# Reading a minibinder interface on RNA polymerase subunit beta

The target, from Nocardia DNA-directed RNA polymerase subunit beta: MPVLDTPVSRCRFYRSVCDLPAVVRPETDRITVRAGHIGAVTMPAVLGGQVRLHLRRHNLGGPIISHPRSKRWTYLVQPDFPQDVPTFSEMFRLNVTITSPGADIALPTPSATGVAFRLWVDQPTNPFRPSGSAVIESIRACLASGSAGSE

The starting minibinder, 63 residues long: MTKEERNLKKVRKTLKKLQKVEDPFSEEAQKYMKKLRELSEGSSYLLMVILKYPIKDIWFINN

The target site includes a helical face (V85, F88, S89, F92, R93), an adjoining loop (N95 to P101), and a patch around H67, S70, R72 and R118. The binder meets it with its second and third helices and nearby loops.

All structures and effects of sequence changes here are computed predictions, not measurements. Each candidate makes two swaps in the binder and is compared with the parent sequence, the best design so far.

## 1. L36→Y and W59→F

Problem: Helix 2's L36 grazes target F92, while loop residue W59 grazes F92 and S100. How do L36→Y and W59→F affect recognition?

Solution: Predicted recognition suffers greatly. No reliable pose emerges, so contacts cannot explain the loss.

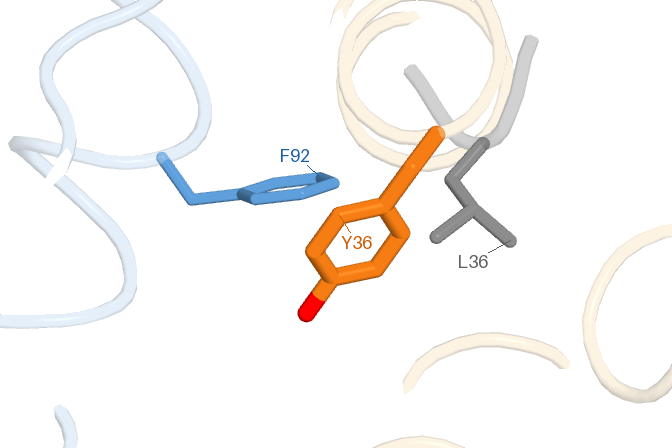
L36→Y overlaid on the parent pose, with the old side chain gray, the new one orange and target F92 blue. Throughout, dashed lines are the polar contacts of just the one model drawn; the discussion ignores those that don't recur across predictions.

## 2. E27→R and F60→W

Problem: Helix 2's E27 rests against target R69, and loop residue F60 against S100 and P101. Do E27→R and F60→W loosen the binder's hold?

Solution: No, the modelled hold is about the same, and the parent sequence stays. R27 hydrogen-bonds to R69's backbone, while W60 only brushes target Q83, F88 and S100. Gain and loss may cancel.

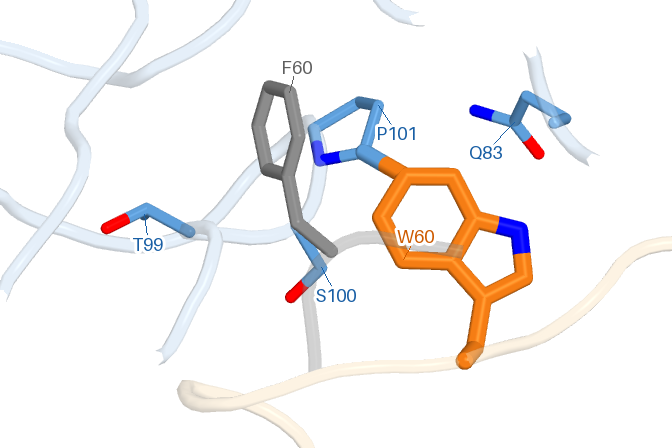
F60→W in the candidate's pose, near target Q83, S100 and P101.

## 3. S40→N and K56→E

Problem: S40 in helix 2 and K56 in the terminal loop form backbone hydrogen bonds with target R93 and S100, respectively. Could S40→N and K56→E weaken the interaction?

Solution: Yes, it is predicted to weaken sharply, with no trustworthy placement. Extra bulk at 40 or reversed charge at 56 could be responsible.

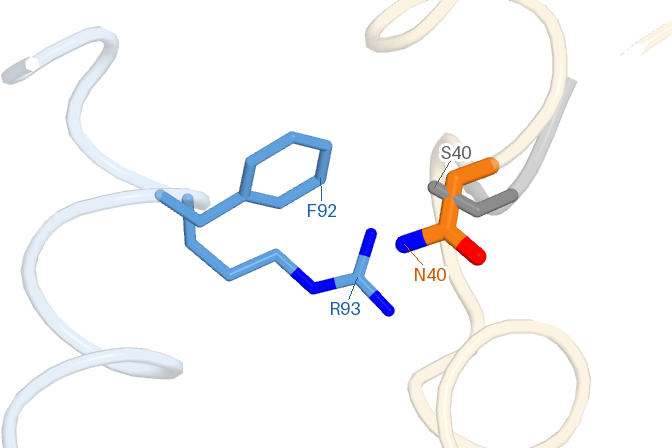
S40→N overlaid on the parent pose, beside target F92 and R93.

## 4. F25→N and I61→L

Problem: In the binder's loops, F25 lies against target T42 and H67, and I61 against F88. What do F25→N and I61→L do to recognition?

Solution: Predicted recognition improves greatly, and this becomes the parent sequence. N25 keeps H67 and adds a backbone hydrogen bond with target S70, while L61 meets Q83 and V85. Binder L36 also settles against F92. A smaller polar residue may suit the H67 patch, and leucine's different branching may reseat the tail, but neither swap is isolated.

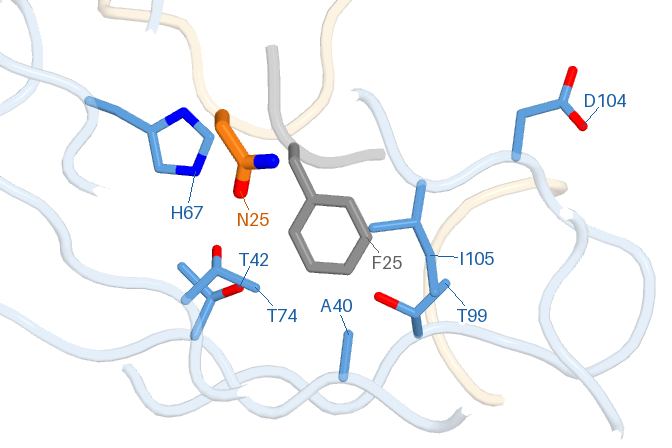
F25→N near target T42, H67 and T74.

## 5. R37→M and L61→E

Problem: Helix 2's R37 lies along target F92, R93 and N95, hydrogen-bonding to N95, while L61 touches Q83 and V85. Do R37→M and L61→E reduce the hold?

Solution: Yes, the computed hold falls steeply, leaving no dependable pose. Methionine lacks arginine's hydrogen-bond donors, and glutamate would put charge beside a nonpolar valine; either may hurt.

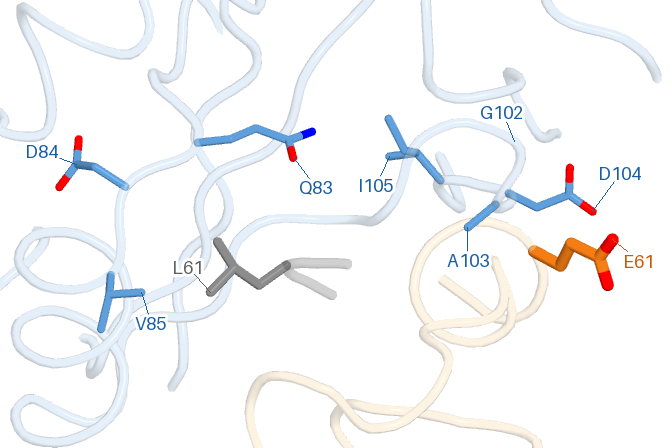
L61→E overlaid on the parent pose, near target Q83, D84 and V85.

## 6. N25→L and K56→N

Problem: N25 contacts target H67 and S70, while K56 now only skims S100 and A103. Could N25→L and K56→N weaken the interaction?

Solution: Yes, severe weakening is predicted, and the binder's placement is uncertain. Position 25 may prefer a polar group, although losing the lysine could also matter.

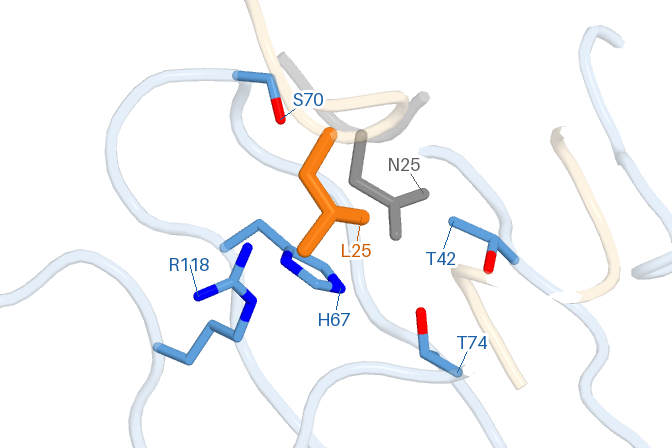
N25→L overlaid on the parent pose, near target H67, S70 and R118.

## 7. S40→K and I58→N

Problem: S40 hydrogen-bonds with target R93, and loop residue I58 makes a backbone hydrogen bond with S100. How does recognition respond to S40→K and I58→N?

Solution: It suffers badly in the prediction, with no convincing pose. Lysine may repel R93, and asparagine may deprive the loop of hydrophobic support.

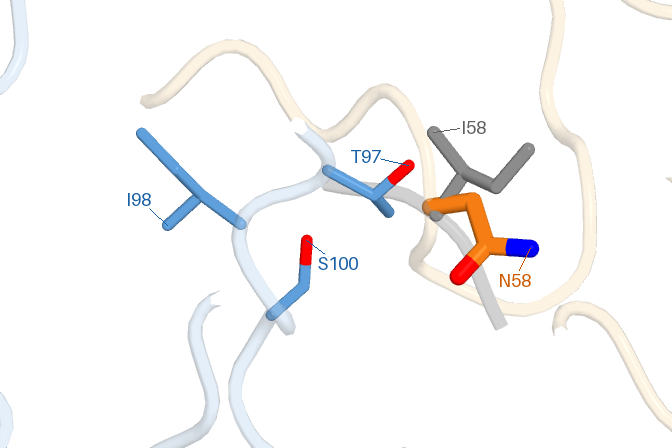
I58→N beside target T97, I98 and S100.

## 8. L47→F and L61→I

Problem: Helix 3's L47 sits on target S89 and F92, and L61 on Q83 and V85. Do L47→F and L61→I loosen the hold?

Solution: Yes, the predicted hold is reduced. F47 keeps the same partners and I61 returns to target F88, but binder L36 loses F92 and binder L51 loses S89. The altered shapes may disturb neighbouring packing.

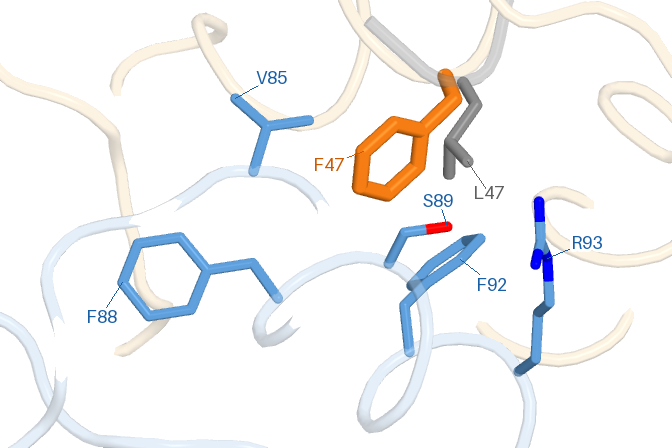
L47→F against target S89, F92 and R93.

## 9. E41→K and D57→G

Problem: In the binder's loops, E41 lightly touches target R93, and D57 leans on A103. Could E41→K and D57→G weaken the interaction?

Solution: Unlikely; it is predicted to strengthen, and both swaps join the parent sequence. K41 still only grazes R93, while G57 makes a backbone-to-backbone hydrogen bond with target S100. Glycine's flexibility may let the loop fit more closely, though the lysine could contribute too.

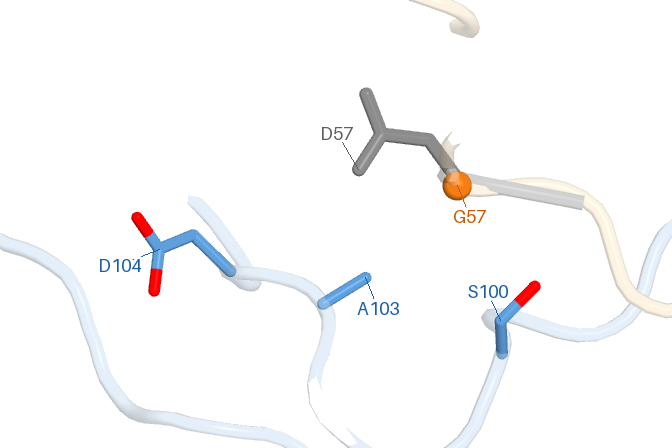
D57→G near target S100, A103 and D104.

## 10. S40→A and W59→F

Problem: S40 hydrogen-bonds with target R93. W59 now nestles among target F81, Q83, F88, I98, S100 and P101, with backbone hydrogen bonds to I98 and S100. How do S40→A and W59→F affect recognition?

Solution: Predicted recognition suffers. A40 makes no lasting contact, and F59 leaves the pocket for target F92. Both the missing hydroxyl and the smaller ring are plausible causes.

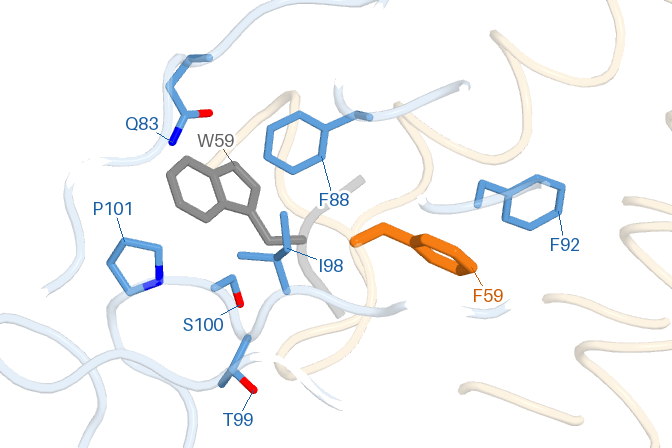
W59→F among target F88, F92, I98 and P101.

## 11. R37→K and W59→H

Problem: R37 spans target F92, R93 and N95, and W59 fills the pocket around F88 and I98. Do R37→K and W59→H reduce the hold?

Solution: Yes, the modelled hold is far weaker. K37 bonds to R93's backbone but loses N95, as does binder Q30. H59 stays in the pocket without reaching target F81 or Q83. Keeping a charge at 37 and a ring at 59 seems insufficient.

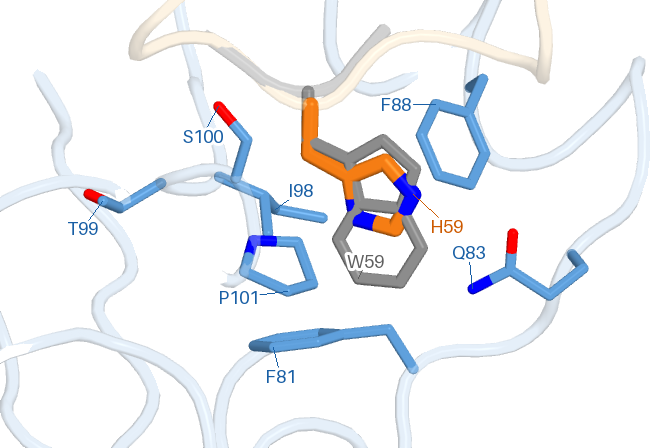
W59→H among target F81, Q83, F88 and I98.

## 12. F60→K and N62→K

Problem: In the terminal loop, F60 now rests on target F92, and N62 brushes Q83. Could F60→K and N62→K weaken the interaction?

Solution: Yes, it is expected to weaken. Neither lysine makes more than glancing contact, while binder I58 loses target T97 and S100, and W59 loses F88. The phenyl ring may help position the whole loop.

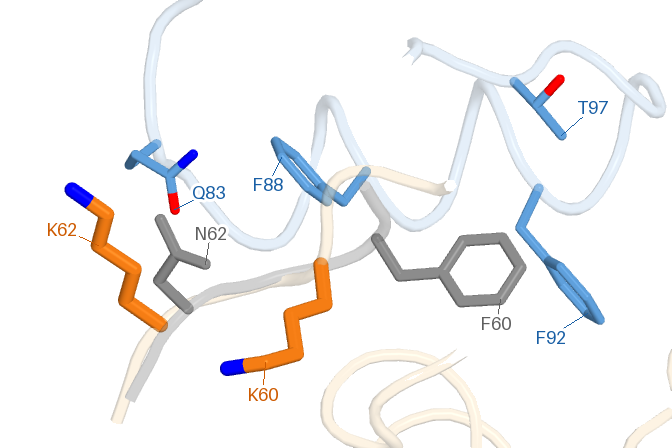
F60→K and N62→K near target Q83, F88, F92 and T97.

## 13. K41→D and F60→M

Problem: K41 skims target R93, and F60 covers F92. What happens to recognition with K41→D and F60→M?

Solution: Computed recognition declines. D41 has no stable partner, M60 only grazes target Q83, F88 and S100, and binder I58 and W59 lose backbone bonds to S100. A flexible hydrophobe may not replace the ring, though the charge reversal could share the blame.

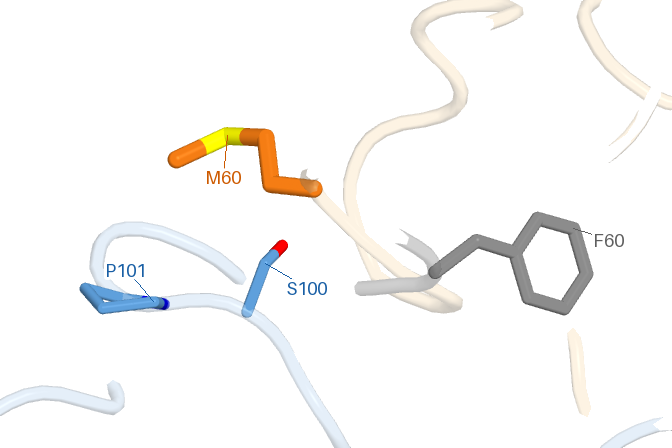
F60→M in the candidate's pose, beside target S100 and P101.

## 14. N25→Q and R37→W

Problem: N25 meets target H67 and S70, while R37 lies on F92 and R93 and bonds to N95. Do N25→Q and R37→W loosen the hold?

Solution: Yes, the predicted hold drops sharply. Q25 keeps both partners and adds target T42. W37 retains F92 and R93, but neither it nor binder Q30 bonds to N95. As in candidate 11, losing N95 may be costly.

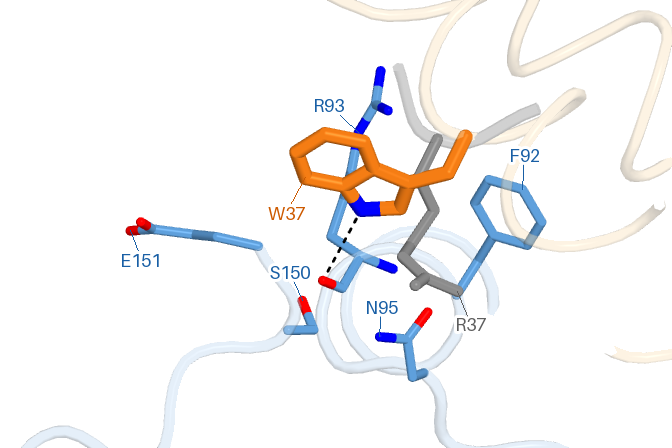
R37→W beside target F92, R93 and N95.

## 15. N25→D and L61→F

Problem: N25 contacts target H67 and S70, and L61 sits on V85. Could N25→D and L61→F weaken the interaction?

Solution: Yes, weakening is predicted. D25 adds a salt bridge with target R118 and F61 adds D84, yet binder G57 loses its backbone pairing with S100. The larger ring may shift the loop, but the contacts do not settle the cause.

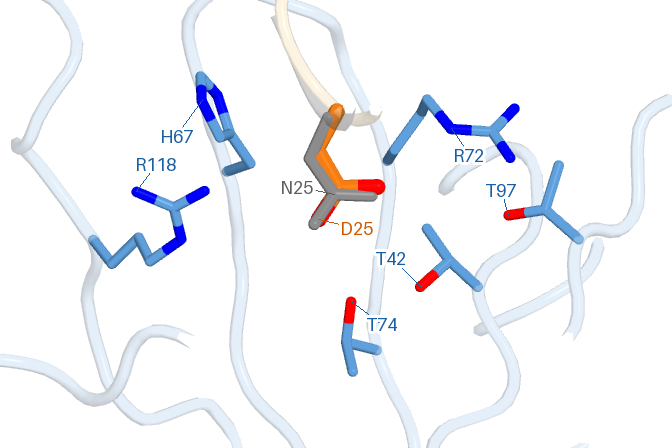
N25→D near target H67, R72 and R118.

## 16. E22→D and F60→E

Problem: Loop residue E22 has no consistent partner, while F60 touches target F92. How do E22→D and F60→E change recognition?

Solution: Predicted recognition suffers greatly, although D22 forms a salt bridge with target R30. E60 moves to S100, the loop's backbone bonds rearrange, and binder W59 loses target F81. A carboxylate probably substitutes poorly for aromatic packing.

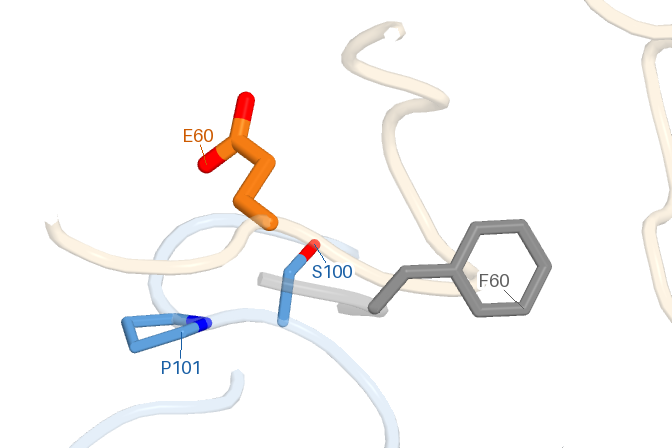
F60→E in the candidate's pose, beside target S100 and P101.

## 17. L47→F and L51→R

Problem: In helix 3, L47 and L51 press on target S89 and F92, with L47 also reaching R93. Do L47→F and L51→R reduce the hold?

Solution: Yes, the modelled hold lessens. F47 loses R93, and R51 turns to target V85, which binder M48 no longer touches. This largely nonpolar face seems better matched by leucines.

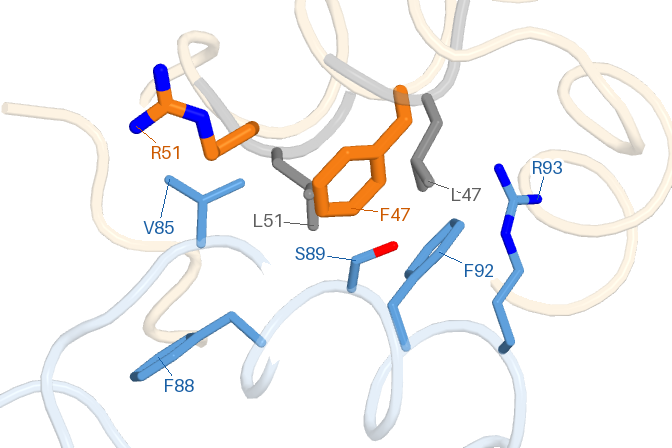
L47→F and L51→R along target V85, S89, F92 and R93.

## 18. K41→R and L47→D

Problem: K41 grazes target R93, and L47 covers S89, F92 and R93. Could K41→R and L47→D weaken the interaction?

Solution: Yes, it is expected to weaken. D47 keeps F92 and forms a salt bridge with R93, but R41 brings like charge near that arginine, and binder S40, G57 and I58 lose backbone bonds. The ion pair apparently cannot compensate.

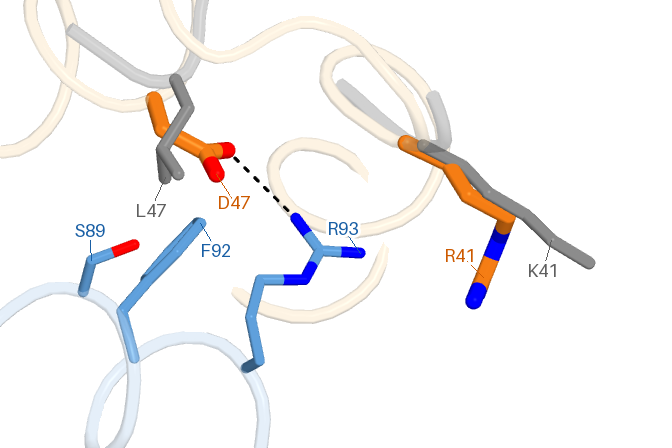
L47→D and K41→R near target S89, F92 and R93.

## What this target wants

The best design overall is candidate 9, carrying F25→N, E41→K, D57→G and I61→L: MTKEERNLKKVRKTLKKLQKVEDPNSEEAQKYMKKLRELSKGSSYLLMVILKYPIKGIWFLNN

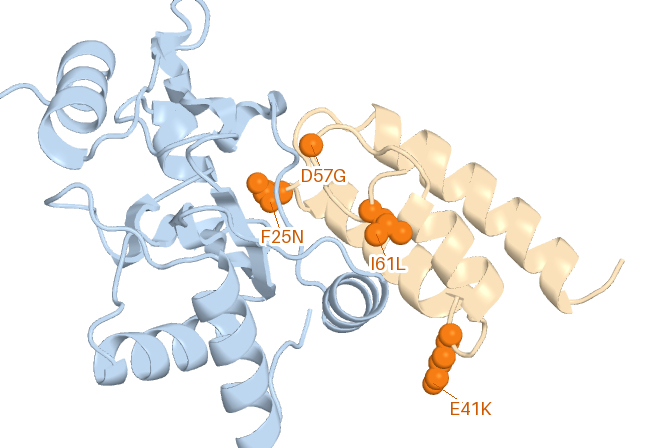
The final complex, with the target pale blue, the binder pale orange and side chains that differ from the start as orange spheres.

The predictions favor surrounding target F92 with hydrophobic binder residues: M33, L36, L47, I50, L51 and an aromatic F60. Beside these, they favor arginine at 37, which joins Q30 in hydrogen-bonding to target N95, and a small serine at 40 for target R93.

In the binder's terminal loop, they favor glycine at 57 and isoleucine at 58 along target S100, tryptophan at 59 among target F81, F88 and I98, and leucine at 61 against target V85. Across the site, asparagine is preferred at 25, near target H67, while binder D23 pairs with target R118.

Because the swaps come in pairs, these preferences remain inferences. The predictions discourage charge at 47, 51, 60 or 61, smaller rings at 59, and new salt bridges that come at the expense of packing or backbone hydrogen bonds.